Reading a nanobody interface on a BON domain-containing protein

The surface covered by this nanobody was largely helical, with an adjoining loop and a little strand, and it mixed charged side chains with hydrophobic ones. It belonged to the target, a BON domain-containing protein from Chitinophagaceae, possibly represented here by a single domain. No binding measurements entered this account; every structure and outcome was computed.

Target sequence: MSSSDFDKHSEELQEKVRLSREAFEIATQLGMKLRTRFQIADLNVAATIQQELVITGRIKSETEREEIMQFLYTEMPGWHINLNLSSVQE

Starting nanobody: QVQLQESGGGLVQAGGSLRLSCAAAGRPLSYYNVGWFRQAPGKEREFVGTMRQENDRTYYADSVKGRFIISRDNAKNTVYLQMNSLKPEDTAVYYCAATRSLLAGESSYSYWGQGTQVTVSS

Modelled complex:
Amino acid sequence: MSSSDFDKHSEELQEKVRLSREAFEIATQLGMKLRTRFQIADLNVAATIQQELVITGRIKSETEREEIMQFLYTEMPGWHINLNLSSVQE
Amino acid sequence: QVQLQESGGGLVQAGGSLRLSCAAAGRPLSYYNVGWFRQAPGKEREFVGTMRQENDRTYYADSVKGRFIISRDNAKNTVYLQMNSLKPEDTAVYYCAATRSLLAGESSYSYWGQGTQVTVSS
């Protein structure tokens, strides 16, 4: 492996680390905002470097699911959103 | 406590280009993530693009991707929106905004300019 090839691989790894840190921070900030605006039990927010969101948890009604999805479209334009919320009947 | 002022709007023909400026006072813009938003008559304000303060990484709405470019001049404490290949659908009041948040929604932005009108004629 040439020195130039090694440097290129190192830069790619550094960029992936940078993107992963951004994705983690996005998931953290979004999770805090979701907890402030909605009542979601066992909320988990994960974000990937491919701009994918996976959100899991439990909500009180399907009406809230629609509100959460609209909020996510507003906050995360251009992201692919996988919203996996289950409804707690009552 | 940053104050933002947009400029550079105007009338332009379809296919043309225009560069908007967002000049800041009070604090360095390099301290914030800076976003551009726009609002057409009778529509909700929508996200155009953002630039991260940490690494100058940019993200754009699909409707403008490849046509609009955000850039920064820290010496002038100014962020720019270069708009190319303009379409009548791009007609709107354009706003710049600043936040410490990484989220793109307008509710995540704390500081806003007054807006500058862009009109694209066919």
């Amino acid at each position: 492996m040439s020195s130039s090839d090694f440097d290129k691989h190192s830069e790619e790894l550094q960029e992936k680390v940078r993107l992963s840190r951004e994705a983690f921070e996005i998931a953290t900030q979004l999770g805090m905002k979701l907890r402030t605006r909605f009542q979601i039990a066992d909320l988990n927010v994960a974000a990937t470097i491919q701009q994918e969101l996976v959100i899991t948890g439990r909500i009180k009604s399907e009406t809230e699911r629609e509100e959460i999805m609209q909020f996510l479209y507003t906050e995360m334009p251009g992201w692919h959103i996988n919203l996996n919320l289950s409804s707690v009947q009552e | 406590q940053v104050q933002l002022q947009e400029s550079g709007g105007g009338l332009v023909q379809a296919g043309g280009s225009l560069r908007l400026s967002c000049a800041a006072a009070g604090r360095p813009l390099s301290y914030y993530n800076v976003g551009w938003f726009r609002q057409a008559p009778g529509k909700e304000r929508e996200f155009v693009g953002t630039m991260r303060q940490e690494n100058d990484r940019t993200y754009y709405a699909d409707s403008v991707k490849g046509r609009f470019i955000i850039s920064r001049d820290n010496a002038k404490n100014t962020v720019y929106l270069q708009m190319n290949s303009l379409k009548p659908e791009d007609t709107a009041v354009y706003y710049c905004a600043a936040t410490r948040s990484l989220l793109a929604g307008e509710s995540s932005y704390s500081y806003w300019g007054q807006g500058t009108q862009v009109t694209v004629s066919s």

Numbering runs sequentially along each chain, not by an antibody scheme. Each mutant was made from, and compared with, the best design so far, called the reference. Replacements were always in the binder.

The first replacement was E106P in CDR3. The starting design had no reliable pose, so the contacts of E106 were unknown. The predicted result for binding was a gain, and the mutant became the reference. P106 lay against target T74 and E75. Proline may have stiffened the loop, and it removed a negative charge from beside an acidic residue.

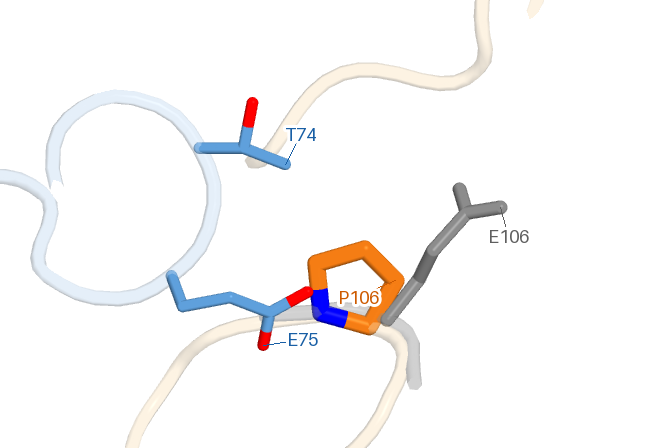
E106P beside target T74 and E75, with the old side chain gray, the new one orange and target residues blue. These views use one predicted model apiece and draw its polar contacts as dashes; the discussion ignores those that don't recur across predictions.

The next mutant combined D56G in CDR2 with A104F in CDR3. D56 had made no consistent contact, while A104 rested on target P77. In silico, affinity improved greatly, and both replacements were carried forward. G56 also stayed clear of the target. F104 packed on target M76, P77 and W79 and formed a backbone-to-backbone hydrogen bond with E75. A large ring plausibly suited this hydrophobic patch, although the pairing left each replacement's share unknown.

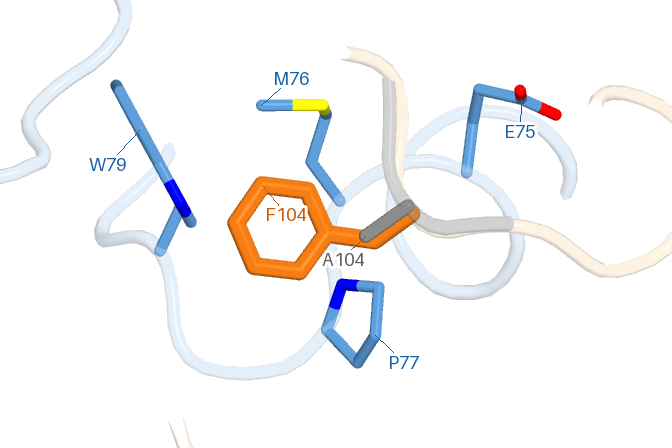
A104F with target E75, M76, P77 and W79.

S107P replaced a CDR3 serine that hydrogen-bonded to target K33 and E75. So edited, the binder was predicted to bind about as strongly, and the reference stood. P107 packed on target T74 and E75, which perhaps offset the missing hydroxyl.

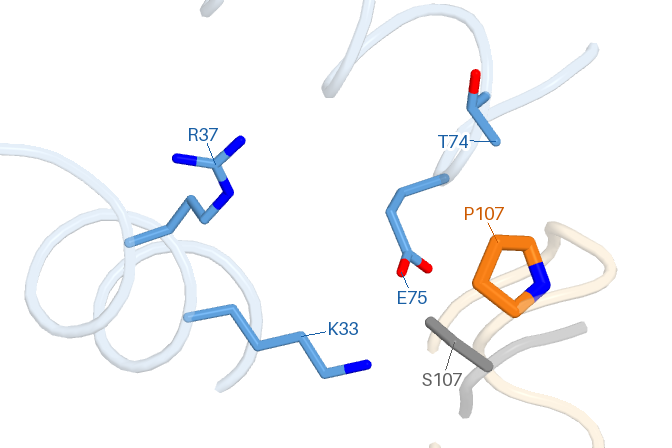
S107P with target K33, R37, T74 and E75.

S107Y exchanged the same hydrogen-bonding serine for an aromatic residue. Modelled binding again persisted essentially unchanged, and serine was kept. Y107 packed on target F71, T74 and E75, and a backbone hydrogen bond joined it to E75. This position seemed able to trade polar contacts for packing.

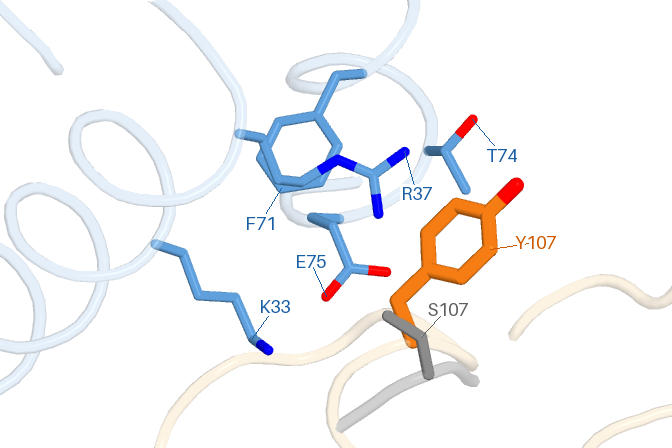
S107Y with target K33, R37, F71, T74 and E75.

F104K and G105R were made together in CDR3. Both original residues had backbone hydrogen bonds to target E75, and F104 covered M76, P77 and W79. The complex was predicted to be far looser than with the reference. In a changed pose, K104 hydrogen-bonded to target Q51 and lay on P77 and G78, while R105 formed a salt bridge with E75 but approached the like-charged K33. These contacts apparently could not replace the aromatic packing and backbone pairing.

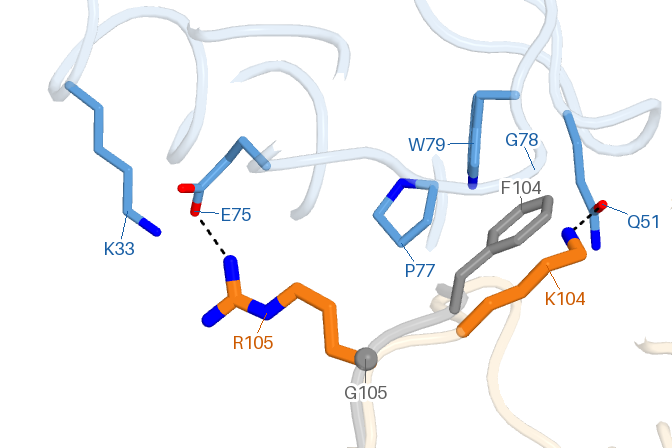
F104K and G105R near target K33, Q51, E75, P77 and W79, with the reference overlaid on the mutant's pose.

G105P altered only the glycine whose backbone paired with target E75. This binder was predicted to underperform the reference by a wide margin. The pose changed, and P105 found no lasting contact. Proline lacks an amide hydrogen and cannot adopt many of glycine's conformations, either of which could have disrupted the pairing.

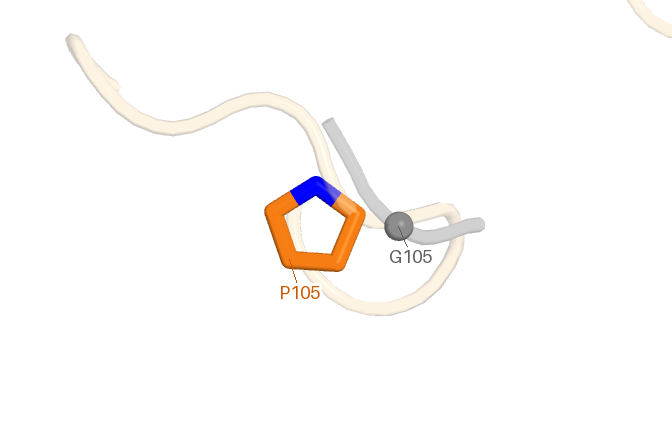
G105P, with the reference overlaid on the mutant's pose and no target residue near enough to draw.

R52L and R57V exchanged CDR2 arginines for hydrophobic residues. R52 had packed against target E22 and formed a salt bridge with it, while R57 bridged to E15 and lay on L19. The computed result was a large loss of binding, with no dependable pose. The acidic helix face probably needed positive partners, though the two replacements could not be judged separately.

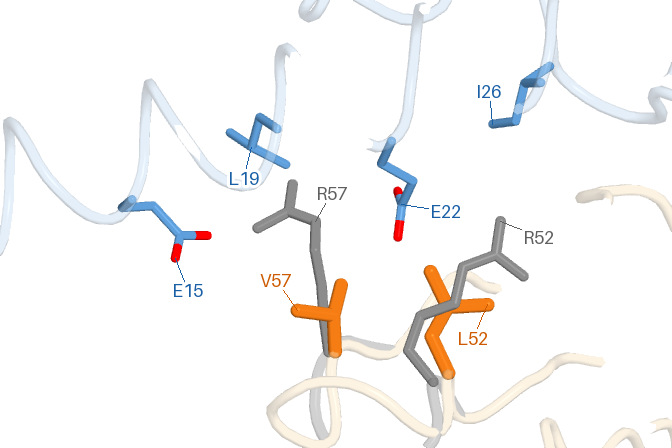
R52L and R57V near target E15, L19, E22 and I26, with the mutant overlaid on the reference pose.

Y59T in CDR2 was paired with L102F in CDR3. Y59 had hydrogen-bonded to target E22; L102 packed on E22, E25 and I26, with a backbone hydrogen bond to Q29. In silico, affinity declined sharply. No trustworthy pose remained, so contacts could not show whether the shorter threonine, the bulkier phenylalanine or both were responsible.

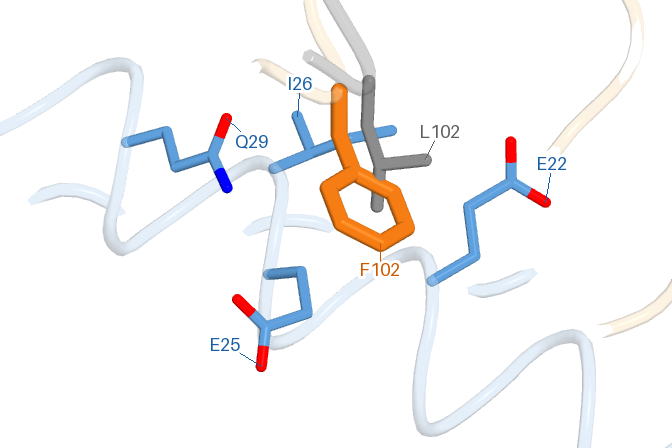
L102F with target E22, E25, I26 and Q29.

P106V revisited the CDR3 proline, which in the reference only grazed target T74. The edited binder was expected to bind less strongly. V106 made no persistent contact. With so little contact to lose, proline's advantage over both valine and glutamate may have lain in shaping the loop.

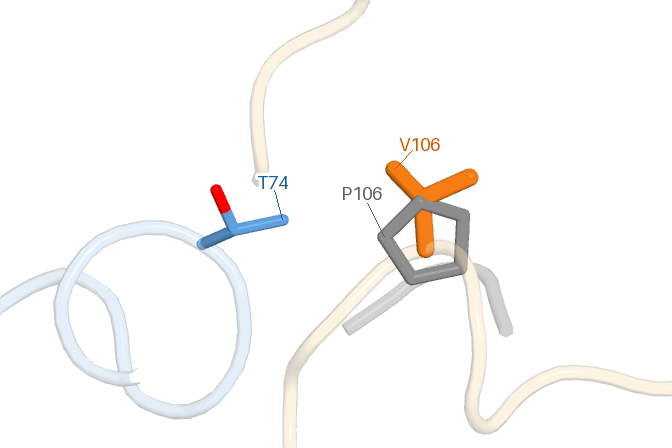
P106V beside target T74.

L103I changed the branching of a CDR3 side chain that packed on target Q29, L30 and E75. Predicted binding stayed about level, and leucine was retained. I103 kept those neighbours and also reached I26, K33 and M76, but hydrogen bonds from binder Y59 to target E22 and from binder S108 to target E75 disappeared. Gains and losses may have cancelled.

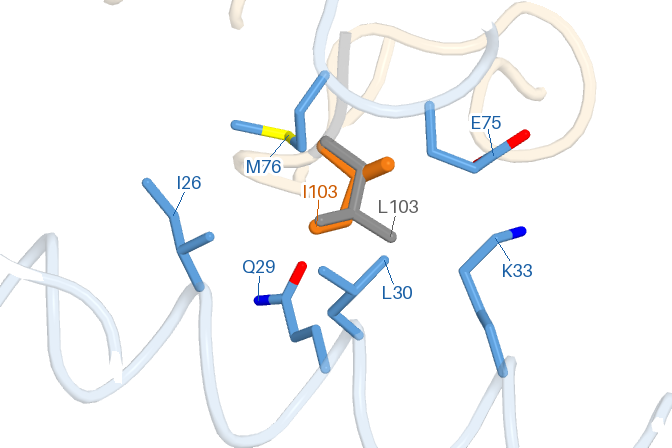
L103I with target I26, Q29, L30, K33, E75 and M76.

Y59V in CDR2 and S101A in CDR3 removed hydroxyls that had hydrogen-bonded to target E22 and Q29, respectively. The modelled complex was much looser than with the reference. V59 merely brushed target Q51, and A101 scarcely reached Q29. Losing the polar contacts or the tyrosine ring was a plausible cause, but neither replacement was tested alone.

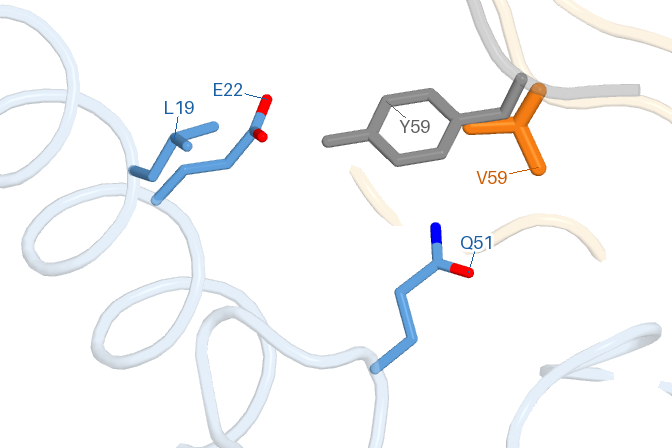
Y59V with target L19, E22 and Q51.

N55Y changed a CDR2 asparagine that had no regular contact with the target. This binder was predicted to outbind the reference by a wide margin, and it became the new reference. Y55 packed on target R18. An aromatic ring can lie along an arginine's aliphatic stem or flat charged group, so the tyrosine probably recruited surface that asparagine had left unused.

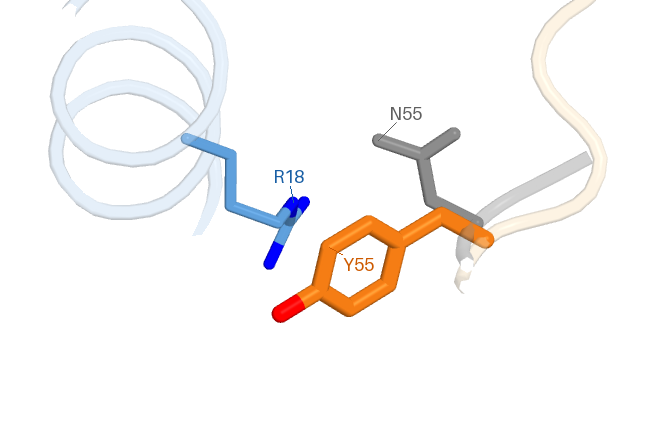
N55Y beside target R18.

S108N enlarged a CDR3 serine that hydrogen-bonded to target K33 and E75. The predicted result was a loss relative to the reference. N108 kept the same partners, but binder L103 no longer packed on E75. The larger side chain may have unsettled the loop, although the contacts explained little.

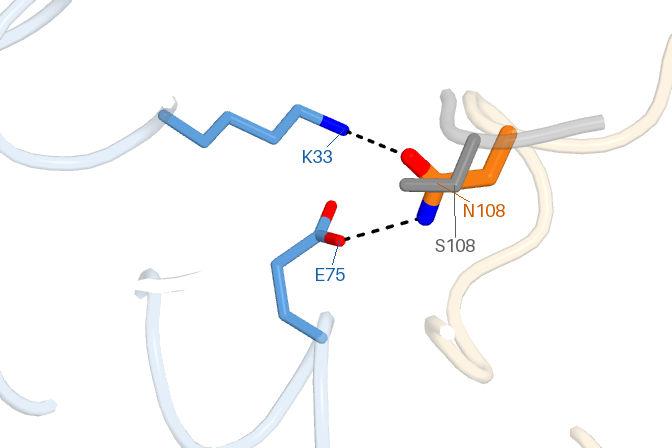
S108N with target K33 and E75.

L103K put a charge on a CDR3 position that now packed on target Q29, L30, K33 and E75. In silico, affinity fell steeply. The binder adopted another pose, with K103 lying on target I26. Since isoleucine had been tolerated, the site probably required a hydrophobic side chain, and target K33 may have repelled the lysine.

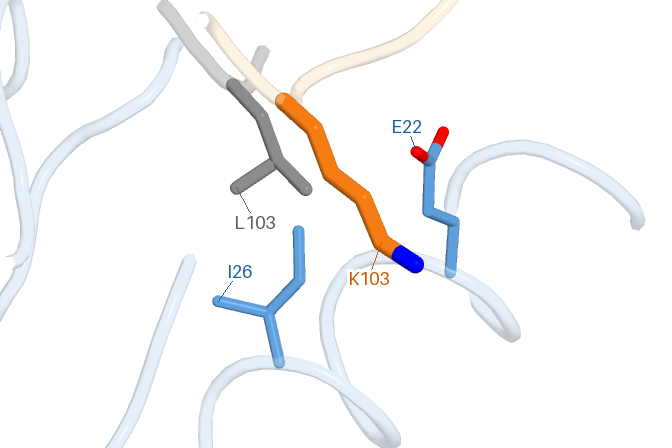
L103K near target E22 and I26, with the reference overlaid on the mutant's pose.

F104Y added a hydroxyl to the CDR3 ring that covered target M76, P77 and W79. With this replacement, the binder was predicted to bind less strongly. Y104 kept the backbone bond to E75 and the contact with P77, and hydrogen-bonded to W79, but stopped packing on M76 and W79. The patch seemed to favor a wholly nonpolar ring.

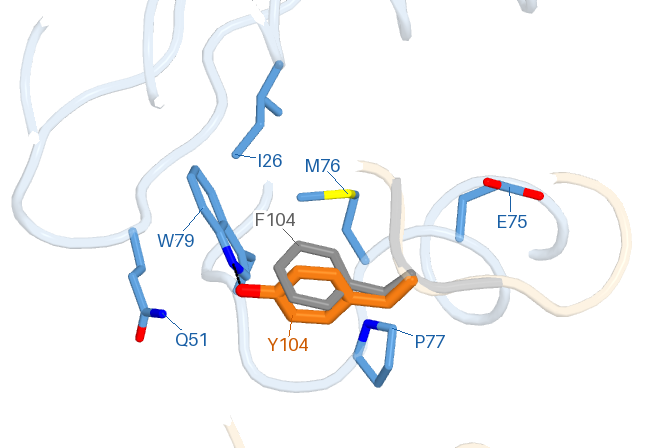
F104Y with target I26, Q51, E75, M76, P77 and W79.

L102K replaced the CDR3 leucine that lay on target E25 and I26 and had a backbone hydrogen bond to Q29. Computed binding deteriorated. K102 preserved those contacts and added a salt bridge with E25. Elsewhere, however, binder R57 lost its bridge to target E15, L103 its packing on E75, and S107 its hydrogen bond to K33. The local gain apparently did not pay for the wider disturbance.

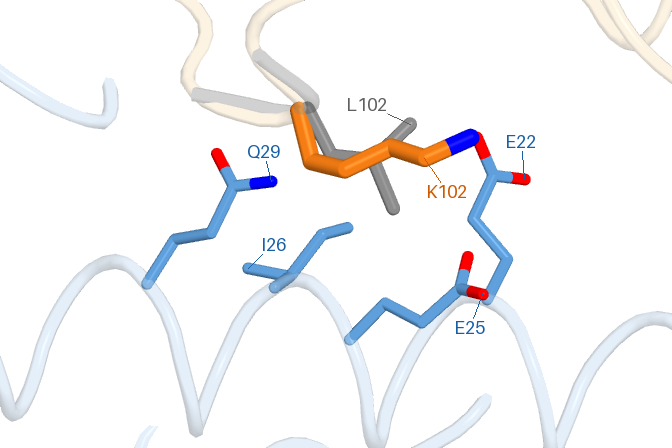
L102K with target E22, E25, I26 and Q29.

S108F placed a ring where the CDR3 serine hydrogen-bonded to target K33 and E75. The complex was predicted to be far looser than with the reference. F108 packed on those residues without hydrogen-bonding to them. Binder R57 lost its bridge to target E15, L103 left E75, and binder E54 came near the like-charged target E25. Together with S108N, this suggested a position that needed to be both small and polar.

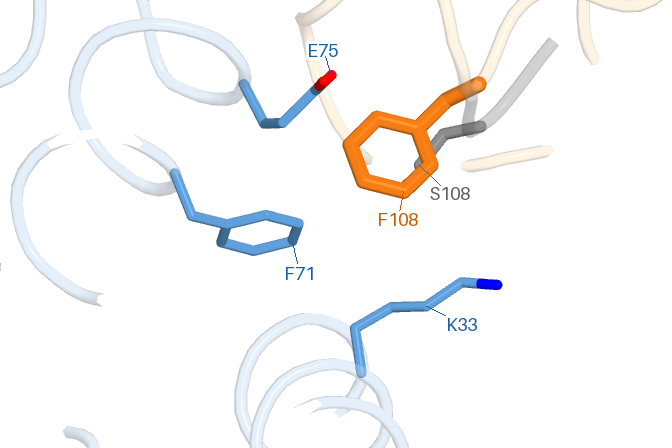
S108F with target K33, F71 and E75.

The best design overall carried N55Y, D56G, A104F and E106P. It had a confidently modelled interface and was predicted to bind far better than the start.

Final nanobody: QVQLQESGGGLVQAGGSLRLSCAAAGRPLSYYNVGWFRQAPGKEREFVGTMRQEYGRTYYADSVKGRFIISRDNAKNTVYLQMNSLKPEDTAVYYCAATRSLLFGPSSYSYWGQGTQVTVSS

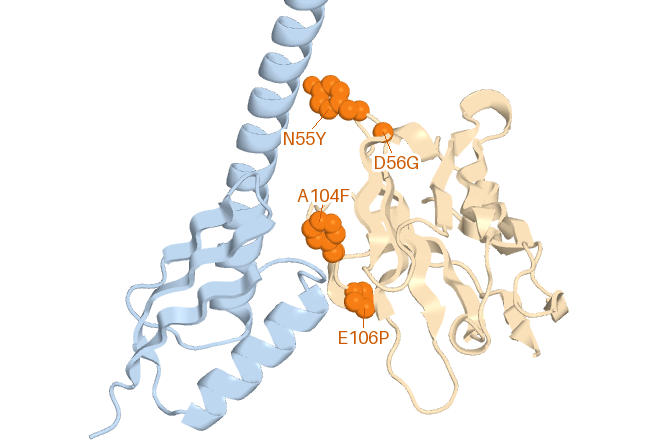
The final complex, with the target pale blue, the binder pale orange and the side chains that differ from the start as orange spheres.

On the target's helix, the predictions favored an aromatic binder residue at 55 against R18, arginines at 52 and 57 facing E15 and E22, and hydroxyl-bearing Y59 and S101 toward E22 and Q29. The evidence for these arginines and hydroxyls came only from paired replacements. Leucine at binder 102 suited target E25 and I26, and leucine or isoleucine at 103 suited the surface around Q29 and L30.

Around the target's loop, the predictions favored phenylalanine at binder 104 over M76, P77 and W79, glycine at 105 for backbone pairing with E75, proline at 106, and serine at 108 between K33 and E75. Position 107 accepted serine, proline or tyrosine. The choices to avoid were lysine at 102 or 103, polar groups at 104, proline at 105 and larger side chains at 108, even when they offered an attractive new contact.